# Shaping a minibinder against an S1 motif protein

The target is an S1 motif domain-containing protein from Micromonosporaceae: MRGWATMSPDAWSLLDGRAERARRSWTETKSALPVGERVRARVLATIRFGVFVEIDGQPDALGLVEIATLPRGGELPAIGVYLDLVVVNHADHNRQVRLRPATEAVE

The starting design is an 87-residue minibinder: QETFLKKLKKDSKPFYKALMKIKRLLVEDKKPSEAMEELFELQDDYPKLLKKNKKDIKKFIKKLIKDKKDPKYRAFAIIMDSFLDMV

A model of the two together, with the target as the first chain:
């Protein structure tokens, strides 16, 4: 799998400042995006353990889709692509919204 | 931190050396991208030790980079936190 062992050249700059924005917005983010909420999100960066996304309606929030929740055998989503996701957890310790694809292959 | 490093060195000299390489890359060489790749290699080479020590490693590395102004170190912290959650 090419590219998963390293980040794209722009991943570092795309994540710059987002920890602070995520911290400042965290209370509103959790209120707006309860567990189970369905969201549309844009891929910011791909990395070997998952995909970082920007969530429509909460652009200061940082979303993360774990690699294990993505369809097996398919191509990883490209930077800039929109995904249909569901909130599965609020990771308070690093102020991240954890997400999974809204449609699961095993339903 | 000093007690953690002493214990780690006794538990696994190779793992300790790999962690010290990450420290050198972050602090001396100022190459956070390469340091992240080495951190990923710890998962490949020492998955059980990384899982056992992930909280202490996170604290150790955050202390090393807390005063760094370069945006790459803030990105490193985000990525490391996220990675270690999944270890």
């Amino acid at each position: 799998m090419r590219g998963w062992a390293t980040m794209s050249p722009d991943a570092w700059s795309l994540l710059d400042g987002r920890a602070e924005r995520a911290r400042r917005s965290w209370t509103e983010t959790k209120s707006a995006l309860p567990v189970g909420e369905r969201v549309r999100a844009r891929v910011l960066a791909t990395i070997r353990f998952g995909v970082f996304v920007e969530i429509d309606g909460q652009p200061d929030a940082l979303g993360l889709v774990e690699i294990a929740t993505l369809p097996r055998g398919g191509e990883l989503p490209a930077i800039g692509v929109y995904l249909d996701l569901v909130v599965v957890n609020h990771a308070d310790h690093n102020r991240q919204v954890r997400l999974r694809p809204a449609t699961e292959a095993v339903e | 931190q000093e007690t953690f490093l002493k214990k780690l060195k006794k538990d696994s000299k190779p793992f300790y050396k790999a962690l010290m390489k990450i420290k050198r890359l972050l602090v001396e060489d100022k190459k956070p991208s390469e340091a992240m790749e080495e951190l990923f290699e710890l998962q490949d080479d020492y998955p059980k030790l990384l899982k056992k020590n992930k909280k202490d490693i996170k604290k150790f590395i955050k202390k090393l980079i807390k005063d760094k102004k370069d945006p790459k170190y803030r990105a490193f912290a985000i990525i490391m936190d996220s990675f270690l959650d999944m270890v």

The site on the target has a hydrophobic stretch running from the helical residues Trp12 and Leu15 across the strand residues Ile47 and Phe52 to Phe49 in a loop. Around it lie the charged Asp16, Arg48, Glu66 and Arg98 and the polar His93, Asn94 and Gln96. The binder meets this surface with helices 3 and 5.

Each trial makes replacements in the template, the best binder design so far. All structures and outcomes here are a model's predictions, untested by experiment.

## 1. How does the starting design fare with Phe40Lys and Met86Ser?

It is far less likely to bind, by the model. In the template, Phe40 on helix 3 rests against the target's Ile47, Arg48 and Phe49, while Met86 on helix 5 meets the target's Phe49, Leu64 and Glu66. The variant cannot be placed reliably. Lost hydrophobic packing and a positive charge near the target's Arg48 are plausible causes.

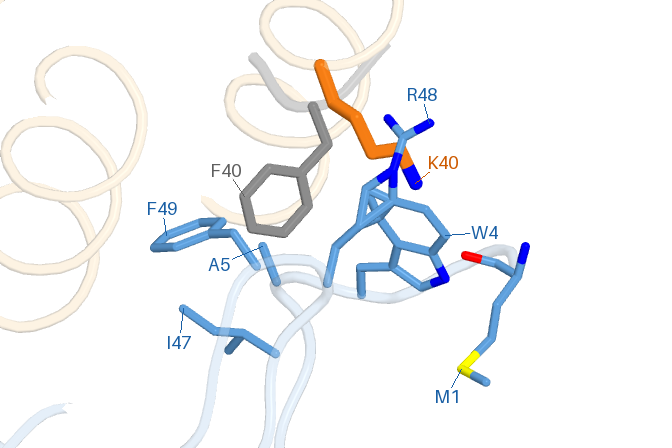
Phe40Lys is shown near the target's Ile47, Arg48 and Phe49, with the old side chain gray, the new one orange and target residues blue. These views use one predicted model apiece and draw its polar contacts as dashes; the text goes by what most predictions agree on, which may be fewer bonds.

## 2. What if Phe40Lys is paired with Asp81Tyr?

The model finds binding much less likely and gives no dependable arrangement for the complex. The template's Asp81, on helix 5, lies against the target's Asn94. Because the binder keeps Met86 this time, suspicion falls on the shared Phe40Lys, although neither trial isolates it.

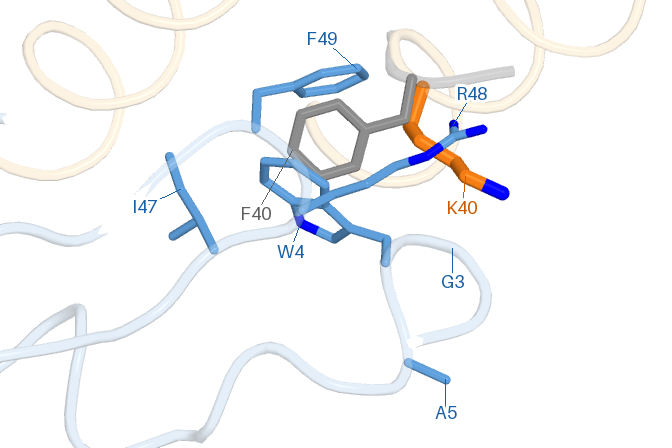
Phe40Lys appears with the target's Trp4, Ile47, Arg48 and Phe49.

## 3. What comes of Glu37Tyr, Lys72Gln, Ser82Ile and Phe83Thr?

The predicted chance of binding falls sharply. In the template, Glu37 touches the target's Thr6, and Lys72 its Trp12. Further along helix 5, Ser82 and Phe83 both meet the target's Phe49, with the serine also touching Phe52 and hydrogen-bonding to Gln96. Isoleucine lacks that hydroxyl and threonine offers less surface than a phenyl ring. Either could matter, but the variant's placement is too uncertain to tell.

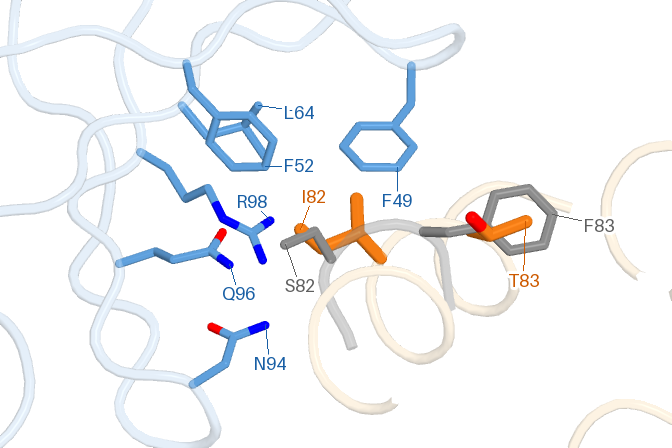
Ser82Ile and Phe83Thr are drawn with the target's Phe49, Phe52 and Gln96.

## 4. What is the effect of Ser33Ala, Glu37Gly, Phe40Ile and Asp81Tyr?

By the model, this variant is less likely to bind. On helix 3, Ala33 still touches the target's Trp12 but loses serine's hydrogen bond, Gly37 lets go of the target's Thr6, and Ile40 reaches the target's Ile47 and Arg48 but no longer Phe49. The binder's Tyr81 only grazes the target's Asn94. Every replacement thins a contact, so the cost may be shared.

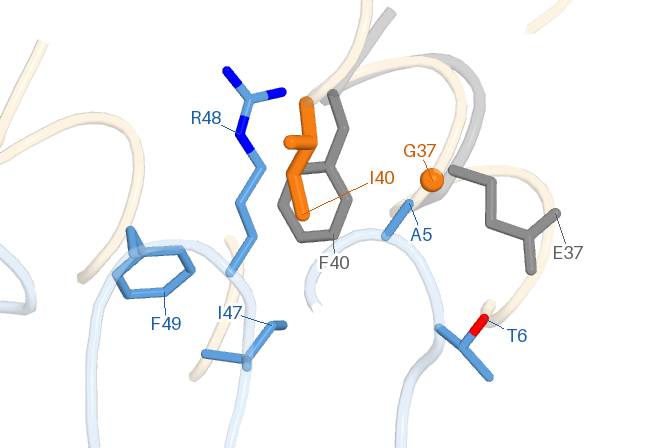
Phe40Ile and Glu37Gly are shown with the target's Thr6, Ile47, Arg48 and Phe49.

## 5. What does Asp85Glu do alone?

It makes binding less likely in the model. Asp85, near the end of helix 5, forms a salt bridge with the target's Arg98 and hydrogen-bonds to its His93 and Asn94. Glutamate keeps the links to Arg98 and His93 and also packs against the histidine, but loses the bond to Asn94. Since the charge is unchanged, the shorter side chain probably fits this polar cluster better.

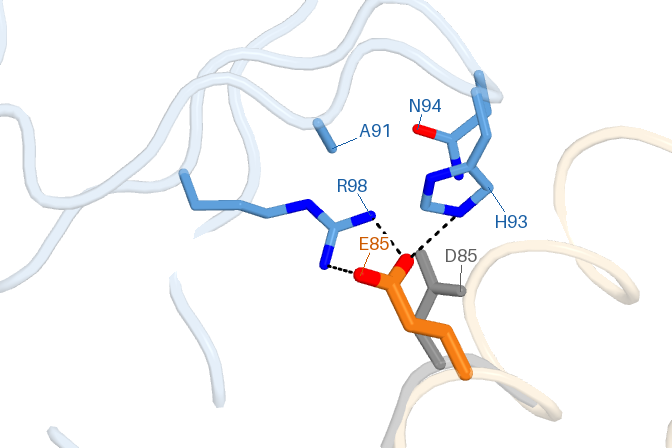
Asp85Glu sits beside the target's His93, Asn94 and Arg98.

## 6. How do Asp44Pro, Arg74Lys, Ser82Arg and Asp85Ser affect the design?

They leave it far less likely to bind, by the model, with no trustworthy placement. The template's Asp44 and Arg74 form salt bridges with the target's Arg48 and Asp16, respectively, while Ser82 and Asp85 engage the target's Gln96 and Arg98. Proline may distort helix 3, arginine may crowd position 82, and serine at 85 has no charge to offer. These effects cannot be separated.

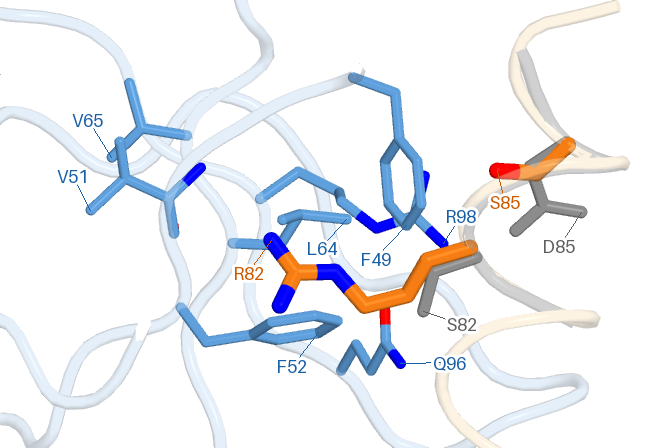
Ser82Arg and Asp85Ser, with the variant laid onto the template's pose, appear near the target's Phe49, Phe52, Gln96 and Arg98.

## 7. What happens with Asp44Glu?

The modelled likelihood of binding stays about the same, and the starting design remains the template. Either acid on helix 3 forms the salt bridge with the target's Arg48, whose flexible side chain presumably accommodates the difference in length. The binder's Pro32 loses touch with the target's Trp12 at no evident cost.

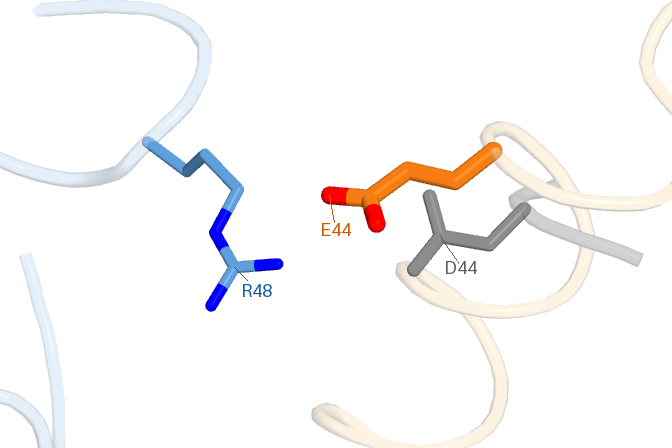
Asp44Glu is shown with the target's Arg48.

## 8. How does the design respond to Pro71Ser?

It becomes more likely to bind, by the model, and this variant is the new template. Serine lies against the target's Asp16 just as proline does. Elsewhere, the binder's Met86 gains contact with the target's Arg98, while Pro32 and Lys72 ease away from the target's Trp12. These shifts do not clearly explain the gain. Removing proline's backbone constraint may let helix 5 settle differently.

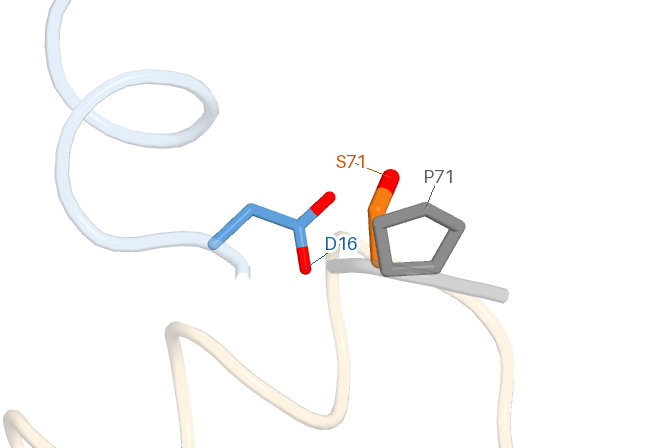
Pro71Ser is drawn next to the target's Asp16.

## 9. What difference does Glu37Asp make?

The model sees binding as about equally likely, so the template stands. Here Glu37 on helix 3 only brushes the target's Thr6, and aspartate brushes its Ala5 instead. Neither acid seems to contribute much against this loop.

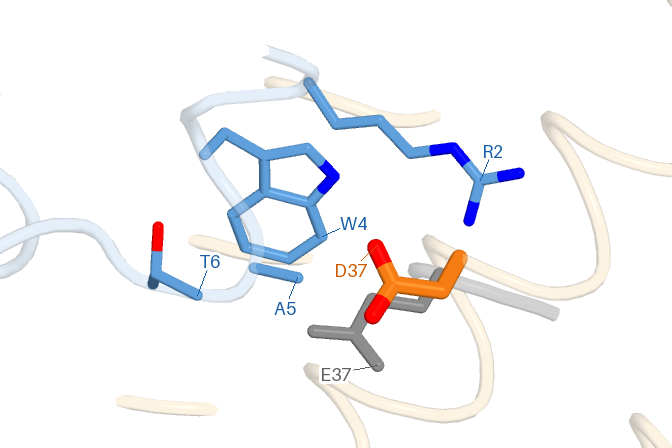
Glu37Asp appears with the target's Arg2, Trp4, Ala5 and Thr6.

## 10. What follows from Phe40Met, Lys72Glu, Ser82Asp and Asp85Glu?

Binding is predicted to be far less likely. Met40 keeps phenylalanine's partners and adds the target's Trp4, and position 72 still only skims the target's Trp12. Asp82 retains the target's Phe49 and Gln96, trades Phe52 for Leu64, and adds a hydrogen bond to Asn94 and a salt bridge with Arg98. However, Glu85 and Asp81 lose their hold on the target's Asn94, and Ile78 leaves the target's Phe52.

Asp85Glu is already unfavorable alone, and stripping water from a charged Asp82 beside hydrophobic residues may cost more than its new bonds repay.

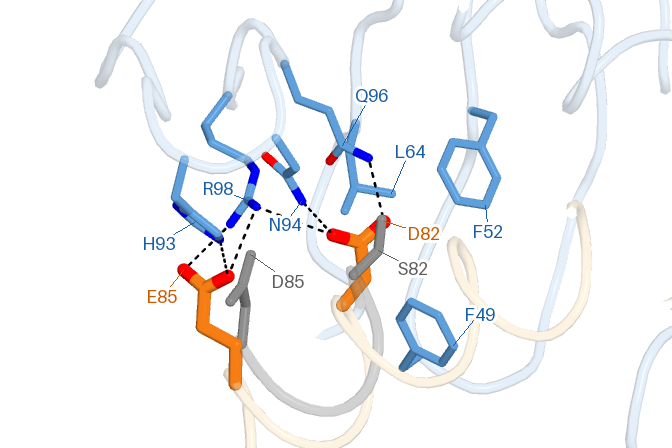
Ser82Asp and Asp85Glu are shown among the target's Phe49, Phe52, His93, Asn94, Gln96 and Arg98.

## 11. Where do Gln1Pro, Ile22Val, Lys72Gln and Ala75Gly leave the design?

It is about as likely to bind as before, by the model, and the template is kept. Binder positions 1, in a loop, and 22, on helix 2, have no lasting contact with the target in either form. Gln72 skims the target's Trp12 as lysine does, while Gly75 gives up most of alanine's packing on that ring, a loss that appears tolerable in this combination.

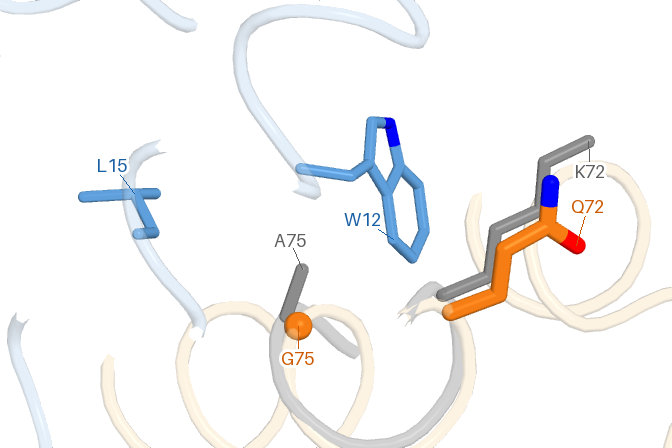
Ala75Gly and Lys72Gln are drawn with the target's Trp12 and Leu15.

## 12. What do Ile78Val, Asp81Asn, Asp85Ser and Met86Arg do together?

In the model, they make binding much less likely. All lie on helix 5. Ile78 packs against the target's Leu15, Ala19 and Phe52, whereas the smaller valine only grazes Leu15, Ala19 and Leu62. Asn81 hardly reaches the target's Asn94, and Ser85 bonds to the target's His93 but loses Asn94 and Arg98.

Arg86 gains a salt bridge with the target's Glu66 while leaving its Leu64 and Arg98, and the binder's Ser33 and Lys72 tighten on the target's Trp12. Those gains apparently cannot offset the losses.

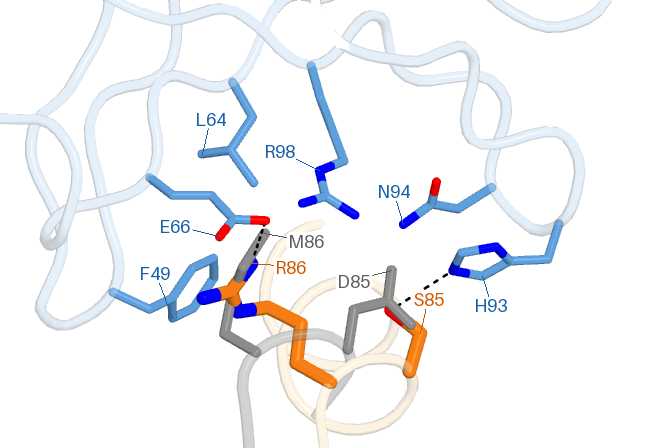
Met86Arg and Asp85Ser appear with the target's Phe49, Glu66, His93, Asn94 and Arg98.

## 13. How does a variant with Tyr73Phe and Ile79Val compare?

The model rates it more likely to bind, and both helix 5 replacements enter the template. Position 73 makes no stable target contact with either ring. In the outgoing template, Ile79 touches the target's Trp12, Leu15, Ile47 and Phe49, whereas valine touches Met7 and Phe49. A smaller hydrophobic side chain may seat the helix more comfortably, or Phe73 may help the binder's own fold. The contacts do not settle which.

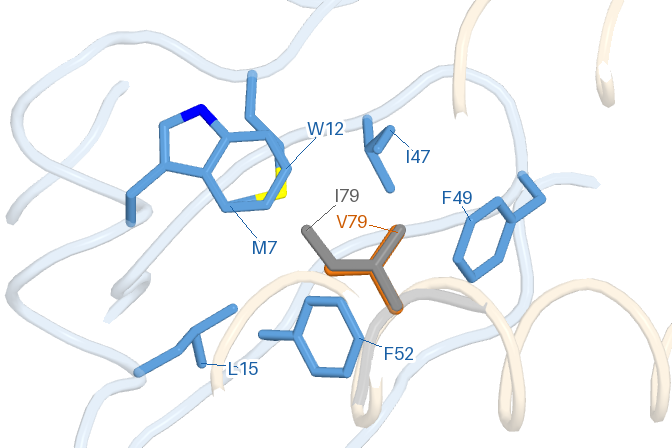
Ile79Val is shown among the target's Met7, Trp12, Leu15, Ile47 and Phe49.

## 14. What results from Ala18Ser, Ser33Asp, Glu37Asp and Met86Val?

Binding becomes more likely, by the model, and all four are carried into the template. Position 18 on helix 2 stays off the interface. Asp33 keeps contact with the target's Trp12 and adds its Gly3 and Trp4, while position 37 shifts from the target's Thr6 to Gly3. Val86 meets the target's Phe49 and Glu66, where methionine meets Leu64, Glu66 and Arg98. The binder's Ser71 slips off the target's Asp16.

Wider contact with the target's N-terminal loop may help, as may valine against Phe49. Glu37Asp alone is neutral in trial 9, and no single replacement can take the credit.

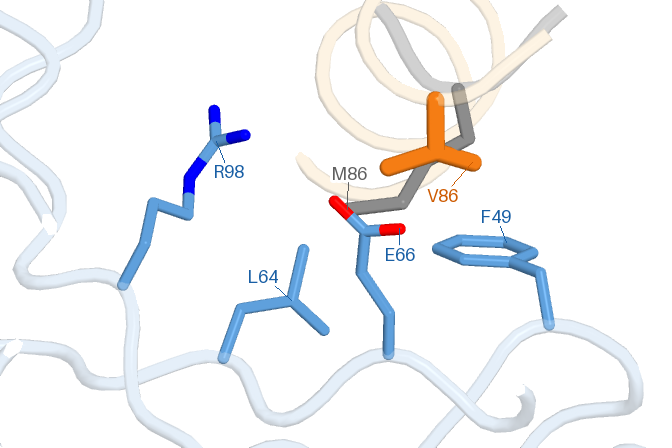
Met86Val is drawn with the target's Phe49, Leu64, Glu66 and Arg98.

## 15. What does Ile22Val do by itself?

The predicted chance of binding is essentially unchanged, and the replacement is not kept. Neither side chain on helix 2 holds a contact with the target. The binder's Ser71 regains its touch on the target's Asp16 without apparent benefit.

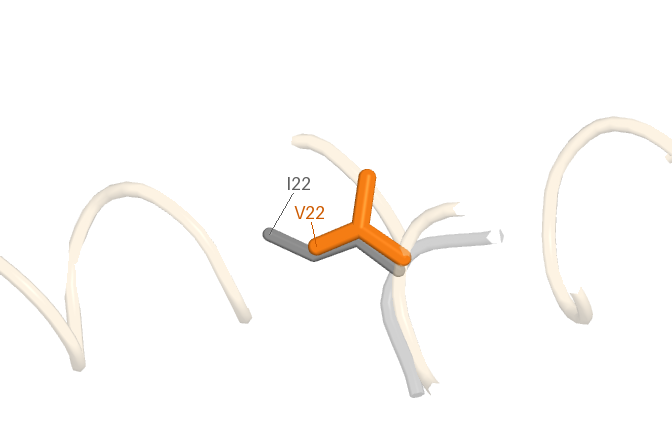
Ile22Val is shown with no target residue close enough to draw.

## 16. How does Tyr46His affect the design?

By the model, it is about as likely to bind as the template, which stays. This binder loop position has no persistent target contact with either ring, which probably explains the indifference.

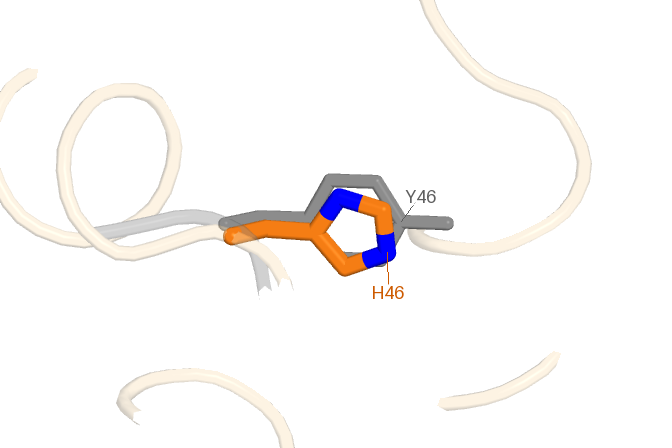
Tyr46His appears alone, with no target residue near enough to include.

## The resulting design and what the target wants

The best design is the template from trial 14, which carries Ala18Ser, Ser33Asp, Glu37Asp, Pro71Ser, Tyr73Phe, Ile79Val and Met86Val. By the model, it is far more likely to bind than the starting design, and its interface is predicted with confidence.

Its sequence is: QETFLKKLKKDSKPFYKSLMKIKRLLVEDKKPDEAMDELFELQDDYPKLLKKNKKDIKKFIKKLIKDKKDSKFRAFAIVMDSFLDVV

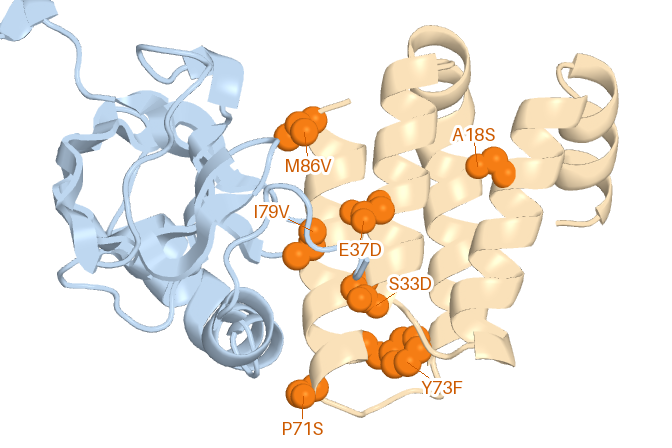
The whole final complex shows the target in pale blue and the binder in pale orange, with side chains that differ from the start as orange spheres.

The predictions favor a hydrophobic center. The binder's Phe40, Val79, Phe83 and Val86 gather around the target's Phe49, Ile78 spans the target's Leu15, Ala19 and Phe52, and Ala75 and Phe76 cover the target's Trp12.

Around that center, they favor well-fitted polar side chains: a small Ser82 for the target's Gln96, aspartate rather than glutamate at 85 for its His93, Asn94 and Arg98, Asp81 beside its Asn94, either acid at 44 for its Arg48, and Arg74 for its Asp16. Serine at binder position 71 is the only gain shown in isolation. The other retained replacements, including Asp33 by the target's N-terminal loop, are supported only in groups.

The predictions disfavor lengthening Asp85. They also disfavor combinations that remove its charge, replace Phe40, enlarge or charge Ser82, shorten Ile78 or put proline at position 44 in helix 3.